# Designing a nanobody against a LysR family transcriptional regulator

Target, a gammaproteobacterial LysR family transcriptional regulator: MMNEPWQRLPALSLKQLQYFVTLAQLRHFTDTASRLAISQPALSSALRQIETVLGGKLVNRTAATVTLTELGAAILPHAQRILSVAQAAFSDMQQIVEAGGDGTVRIL

Starting nanobody, numbered sequentially along the chain: QVQLVESGGALVQPGGSLRLSCAASGFTLSPLVFRWYRQAPGKEREWVAGMDVETGFTSYEDSVKGRFTISRDDARNTVYLQMNSLKPEDTAVYYCNVLLFLDYWGQGTQVTVSS

Co-folded model of the target and the binder:
Amino acid sequence: MMNEPWQRLPALSLKQLQYFVTLAQLRHFTDTASRLAISQPALSSALRQIETVLGGKLVNRTAATVTLTELGAAILPHAQRILSVAQAAFSDMQQIVEAGGDGTVRIL
Amino acid sequence: QVQLVESGGALVQPGGSLRLSCAASGFTLSPLVFRWYRQAPGKEREWVAGMDVETGFTSYEDSVKGRFTISRDDARNTVYLQMNSLKPEDTAVYYCNVLLFLDYWGQGTQVTVSS
């Protein structure tokens, strides 16, 4: 086990967080998949992957509309914050490239 | 800085066709989700169509399926909405939207369908 937990990144992507946040807003799997321009299986798979990483269910899937679990409601503001920081940072990186770079940016 | 500029809005008769354009600058179109929204007077902005630029997967709101087609031109960093069989209910300001992590919005272009 590493002594510094941040040295191992969780298998969690920004797209997965984006999918969760969007589902929490729209509360319908079909509408969410359409708004994200993905298939329903891709949306369902991404949510399952987040839930595996976090160790709990984020949504109740048996209802006519999707609702958040207690964990889902607690996680939502953190997911939104991560996406906000990512957007601001990406905008800054693009401005650096435009202002004086050679026009090459490596994206990992 | 990121900018989205819509164009092509016009007055057309019912049954007519129109093509909207959205020119994006300040970033590439991939890996992005490109969307069209519209807002009729006194109503909420509503989603119309979307495309994942990387995969080409497209989706449409039920009332426009078979009439509207979203497409792109990577060489010009531009996305289009081809609108056929236009109805008075399609009258709205049309906005392009890019989903990177969160939304970016354009200024809108007016489409009016009237006899």

All structures are computed, and every binding outcome is a prediction drawn from a modelled interface rather than a measurement.

## 1. Positions 33, 57 and 99

With arginine in place of both Val33 and Phe57, and isoleucine in place of Leu99, the binder's affinity is estimated to be far lower than that of the starting template. The original residues meet target Leu36, the Ala37–Ser39 loop and Gln18, respectively. The variant cannot be placed reliably, so no single change can be blamed.

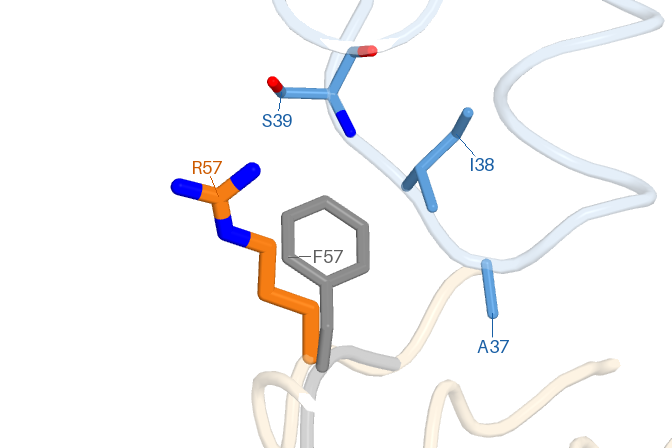
Arginine (orange) in place of Phe57 (gray), overlaid on the template's pose near target Ala37–Ser39 (blue). The close-ups each come from a single predicted structure, whose polar contacts are dashed; the text follows the consensus of the predictions, so the two can differ.

## 2. Positions 29, 57 and 102

The predicted result of phenylalanine in place of Leu29, tyrosine in place of Phe57 and glutamine in place of Leu102 is a large gain. Leu29 has no steady contact, whereas Phe29 in CDR1 reaches target Phe90, Met93 and Gln94, plausibly burying more hydrophobic surface. Tyr57 keeps the loop contacts. Gln102 still touches target Gln87 but loses the backbone hydrogen bond and the Ser84 contact, and binder Tyr104 leaves Gln87. This variant becomes the template.

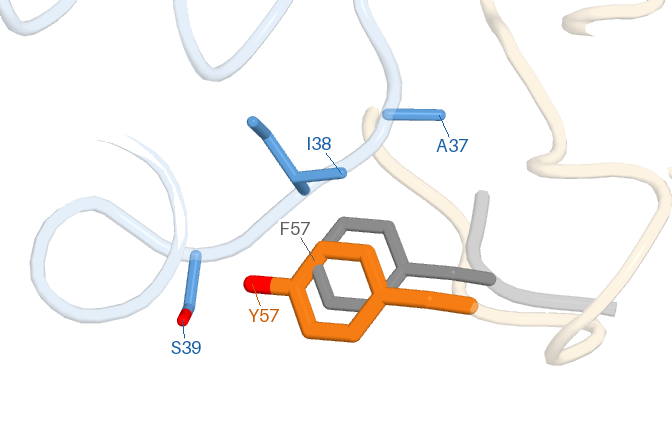
Tyrosine in place of Phe57, beside target Ala37–Ser39.

## 3. Positions 29 and 52

Valine in place of Phe29, with threonine in place of Asp52, renders the binder far less potent in the prediction. No dependable pose emerges. Valine may be too short to reach target Phe90 and Met93, though disturbing the contact of Asp52 with target Ala37 could also matter.

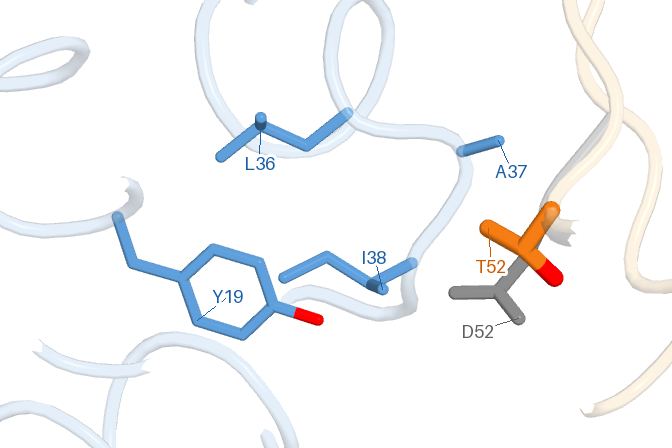
Threonine in place of Asp52, overlaid on the template's pose near target Tyr19 and Leu36–Ile38.

## 4. Positions 26, 28, 52 and 57

When the template takes serine in place of Gly26, valine in place of Thr28, asparagine in place of Asp52 and arginine in place of Tyr57, predicted binding improves. Ser26 keeps a backbone hydrogen bond to target Gln94. Val28 loses its own but still lies against Gln94 and Val97. Asn52, whose amide can donate a hydrogen bond, adds one to the backbone of target Leu36. Arg57 preserves the loop contacts, so the loss in step 1 is not a general intolerance of arginine here. All four changes carry forward.

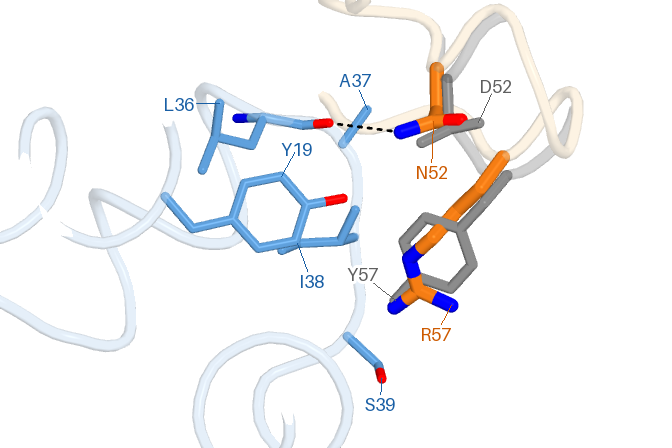
Arginine in place of Tyr57 and asparagine in place of Asp52, near target Tyr19 and Leu36–Ser39.

## 5. Positions 26, 54, 99 and 100

The binder receives tyrosine in place of Ser26, serine in place of Glu54, aspartate in place of Leu99 and alanine in place of Leu100. Severe impairment is predicted, with the pose uncertain. Serine cannot maintain the salt bridge from Glu54 to target Lys15, and aspartate puts a charge where leucine rests against target Gln18. Either could contribute.

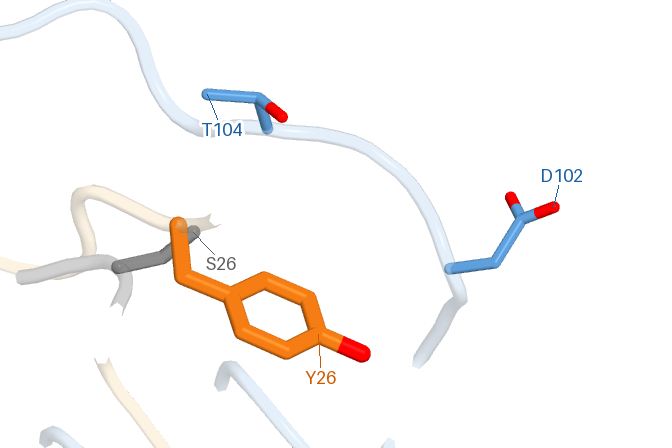
Tyrosine in place of Ser26, with target Asp102 and Thr104.

## 6. Positions 26, 29, 35 and 101

Carrying lysine in place of Ser26, leucine in place of Phe29, alanine in place of Arg35 and isoleucine in place of Phe101, the binder is predicted to be weaker than the template. Lys26 retains the backbone bond to target Gln94. However, Leu29 keeps target Phe90 without Met93, Ile101 in CDR3 loses target Leu14, and Ala35 forfeits the hydrogen bond to the backbone of the target's own Arg35. Shorter side chains appear to leave the interface underfilled.

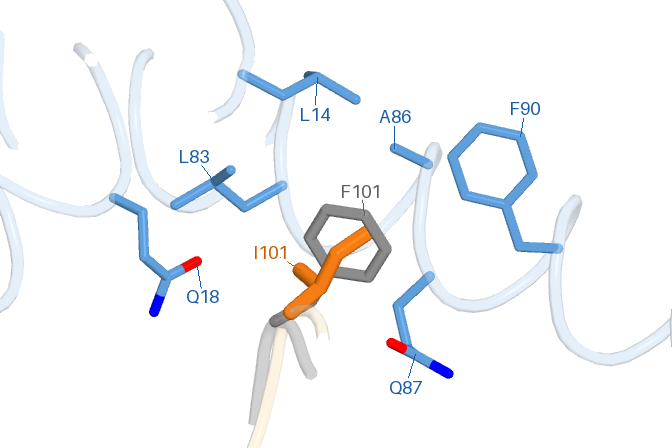
Isoleucine in place of Phe101, among target Leu14, Gln18, Leu83, Ala86, Gln87 and Phe90.

## 7. Positions 28, 29 and 52

With threonine in place of Val28, leucine in place of Phe29 and aspartate in place of Asn52, estimated affinity falls far below the template's. The model finds no trustworthy arrangement. These changes put contacts with target Met93 and Leu36 at risk, yet all three residues occur in the starting design, so their effect seems to depend on context.

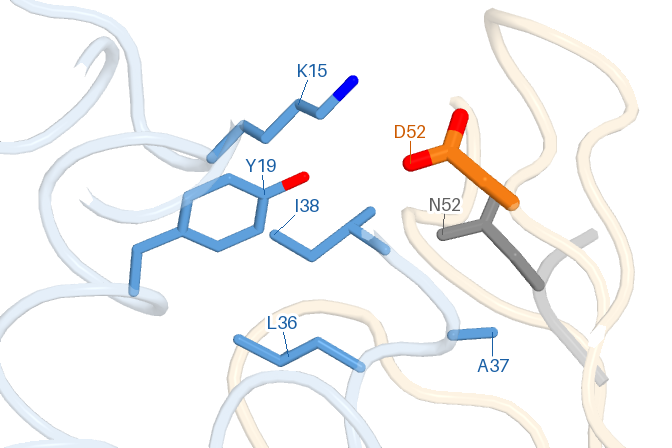
Aspartate in place of Asn52, near target Lys15, Tyr19 and Leu36–Ile38.

## 8. Positions 50, 57, 99 and 101

For arginine in place of Gly50, alanine in place of Arg57, methionine in place of Leu99 and tyrosine in place of Phe101, the prediction is a large loss. The binding geometry is unresolved. Arginine may crowd target Ala37, which Gly50 only grazes, while alanine offers the loop little surface. Tyrosine brings a hydroxyl into the largely hydrophobic site around Phe101.

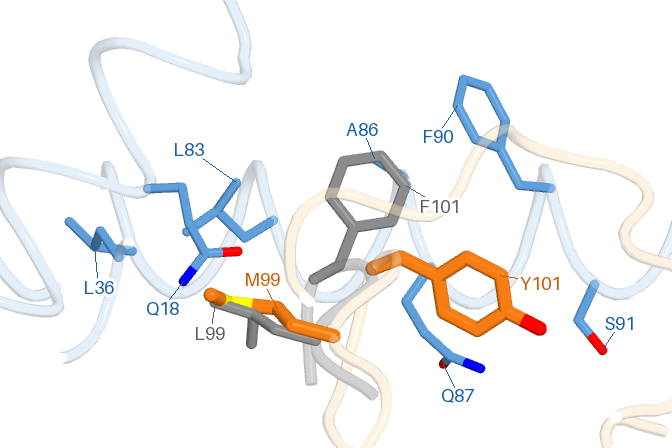
Tyrosine in place of Phe101 and methionine in place of Leu99, overlaid on the template's pose near target Gln18, Leu36, Leu83 and Phe90.

## 9. Positions 27, 28, 50 and 51

Histidine in place of Phe27, isoleucine in place of Val28, leucine in place of Gly50 and glutamine in place of Met51 make the binder much less potent by prediction. Its placement is doubtful. Apart from Val28, the replaced residues hardly meet the target, so contacts explain little. The binder's own loop shapes may be disturbed.

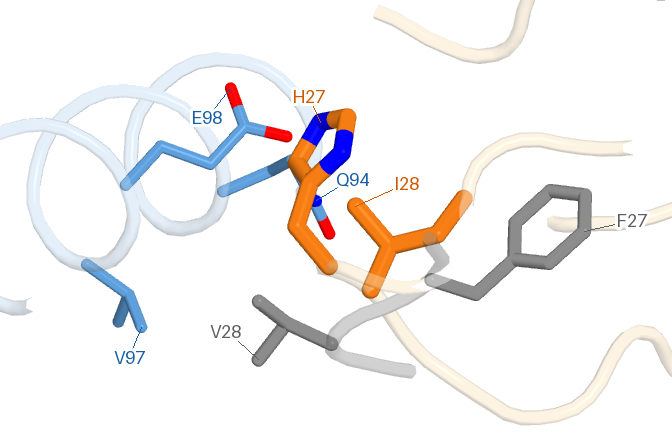
Isoleucine in place of Val28 and histidine in place of Phe27, overlaid on the template's pose near target Gln94, Val97 and Glu98.

## 10. Positions 26, 33 and 52

When glycine is introduced in place of Ser26, proline in place of Val33 and aspartate in place of Asn52, modelled binding declines sharply. No reliable complex results. Gly26 and Asp52 are tolerated in earlier templates, which casts suspicion on proline: it could distort the backbone where Val33 meets target Leu36.

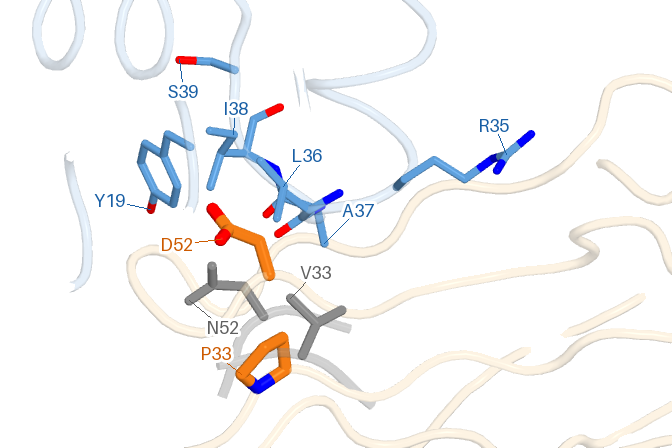
Aspartate in place of Asn52 and proline in place of Val33, overlaid on the template's pose near target Tyr19 and Arg35–Ser39.

## 11. Positions 32 and 101

This step puts threonine in place of Leu32 and arginine in place of Phe101. A major impairment is expected, and the pose is not credible. Leu32 lies along target Lys15 and Gln18, which threonine may not reach. Arginine would probably be costly to bury among target Leu14, Leu83 and Phe90.

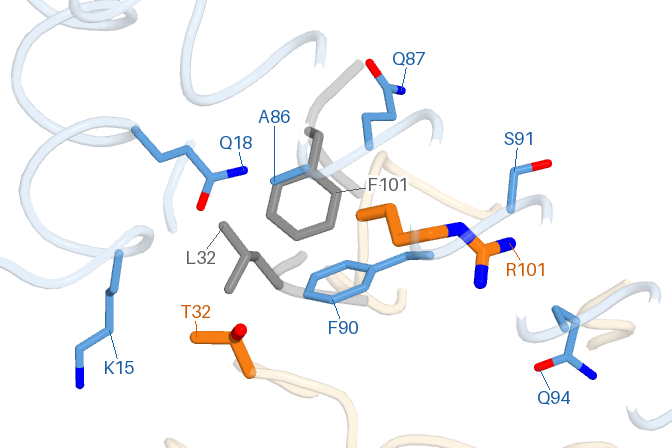
Arginine in place of Phe101 and threonine in place of Leu32, near target Lys15, Gln18, Gln87 and Phe90.

## 12. Positions 28, 29, 33 and 101

Carrying tyrosine in place of both Val28 and Phe101, valine in place of Phe29 and glutamine in place of Val33, the binder is greatly impaired in predicted binding. It cannot be positioned with confidence. Hydrophobic contacts with target Val97, Met93, Phe90 and Leu36 are all exposed to change at once, which may be more than the interface can absorb.

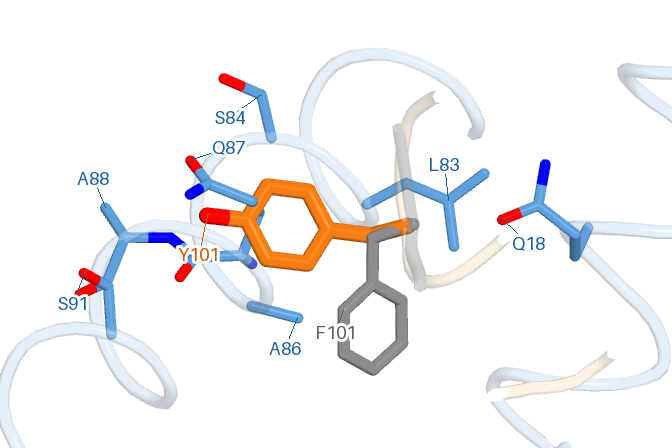
Tyrosine in place of Phe101, overlaid on the template's pose near target Gln18, Leu83, Ala86 and Gln87.

## 13. Positions 26 and 53

With arginine in place of Ser26 and serine in place of Val53, affinity is estimated to be higher than the template's. Arg26 keeps the backbone bond to target Gln94, and position 53 has no lasting contact before or after. Binder Gln102 gains a contact with target Ser84, but the changed residues' own contacts do not explain the improvement. Both changes enter the template.

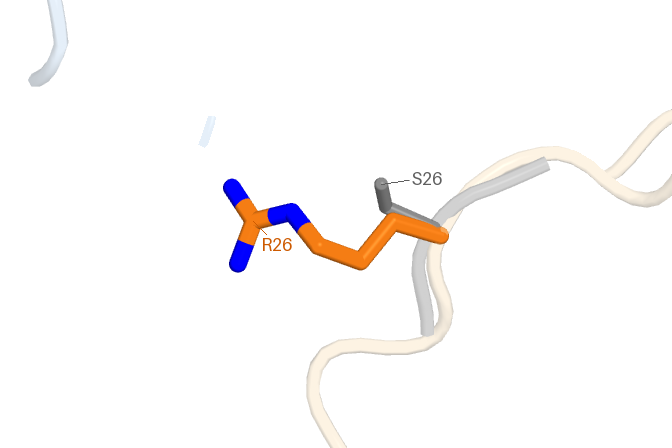
Arginine in place of Ser26, with no target residue close enough to be drawn.

## 14. Positions 29, 52, 59 and 101

The computed result of leucine in place of Phe29, aspartate in place of Asn52, glutamate in place of Ser59 and proline in place of Phe101 is a large loss. No convincing pose remains. Proline lacks both the aromatic ring and the backbone NH, threatening the hydrophobic contacts of Phe101 and its bonding to target Gln18 and Gln87. Glutamate may also disrupt the hydrogen bond from Ser59 to the backbone of target Ser34.

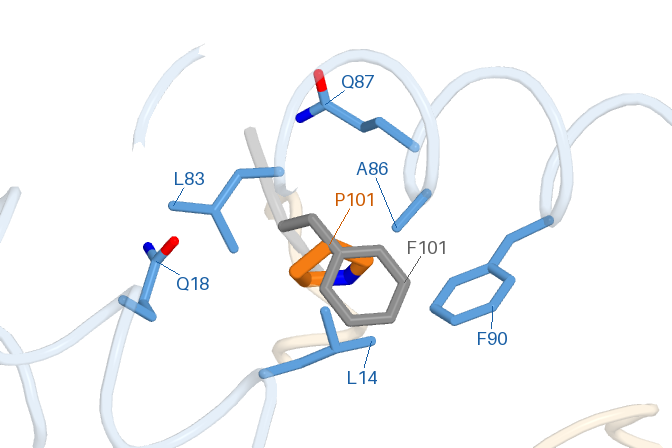
Proline in place of Phe101, among target Leu14, Gln18, Leu83, Ala86, Gln87 and Phe90.

## 15. Positions 52 and 57

Leucine in place of Asn52, with methionine in place of Arg57, leaves the binder far less potent in the model. Its orientation is uncertain. Both CDR2 positions face target Ala37, and the partly polar loop may accommodate this nonpolar pair poorly.

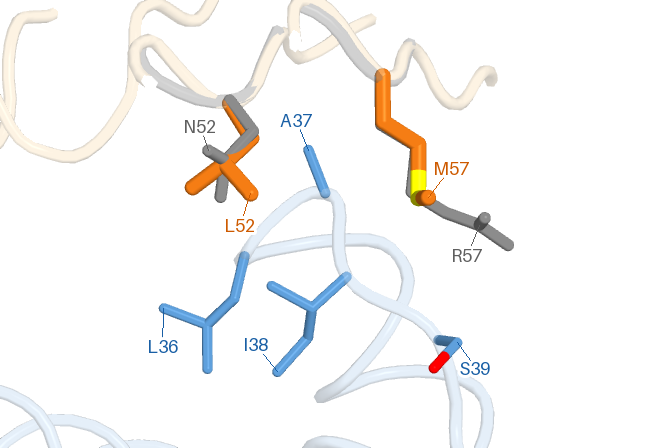
Methionine in place of Arg57 and leucine in place of Asn52, overlaid on the template's pose near target Leu36–Ser39.

## 16. Positions 54 and 57

When glutamine is introduced in place of Glu54 and leucine in place of Arg57, predicted binding declines. Neutral Gln54 loses the salt bridge to target Lys15, and Leu57 touches only Ile38 of the loop. A new hydrogen bond from binder Asn52 to the backbone of target Ala37 apparently fails to compensate.

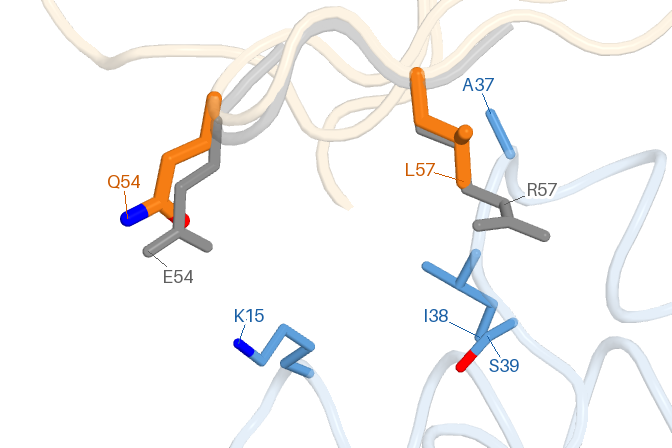
Leucine in place of Arg57 and glutamine in place of Glu54, near target Lys15 and Ala37–Ser39.

## What the predictions favor

The best design is the template from step 13, which combines the changes of steps 2, 4 and 13. It has a confidently modelled interface and is predicted to bind far better than the start.

Final nanobody: QVQLVESGGALVQPGGSLRLSCAASRFVFSPLVFRWYRQAPGKEREWVAGMNSETGRTSYEDSVKGRFTISRDDARNTVYLQMNSLKPEDTAVYYCNVLLFQDYWGQGTQVTVSS

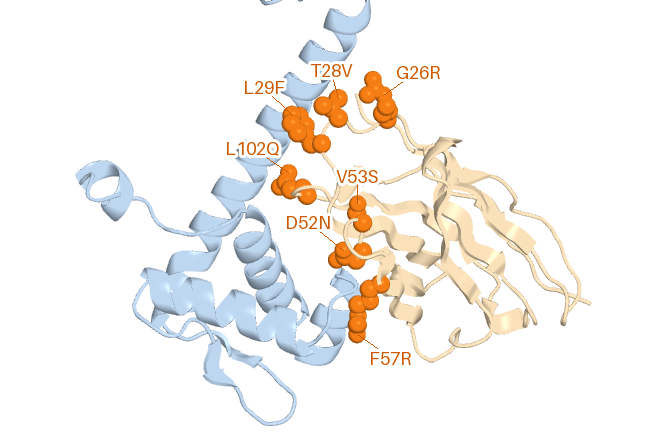
The final complex, with the target pale blue, the binder pale orange and side chains differing from the start as orange spheres.

Because every step combines changes, individual preferences remain inferences. The predictions favor phenylalanine at binder positions 29 and 101, the first against target Phe90 and Met93, the second among Leu14, Leu83, Ala86 and Phe90. Nonpolar Val28, Leu32, Val33 and Leu99 on the binder cover target Val97, Lys15, Leu36 and Gln18, respectively.

At the target's Ala37–Ser39 loop, they favor asparagine at binder position 52 and arginine or an aromatic residue at 57. The binder's polar anchors are Glu54 for target Lys15, Ser59 and Arg35 for the backbone of target Ser34 and Arg35, and Gln102 and Tyr104 for target Gln87. Position 26 bonds through its backbone and accepts several side chains.

The predictions disfavor combinations that shrink either phenylalanine, add polarity at 101, remove the charge at 54, enlarge Gly50, or put proline at 33 or 101.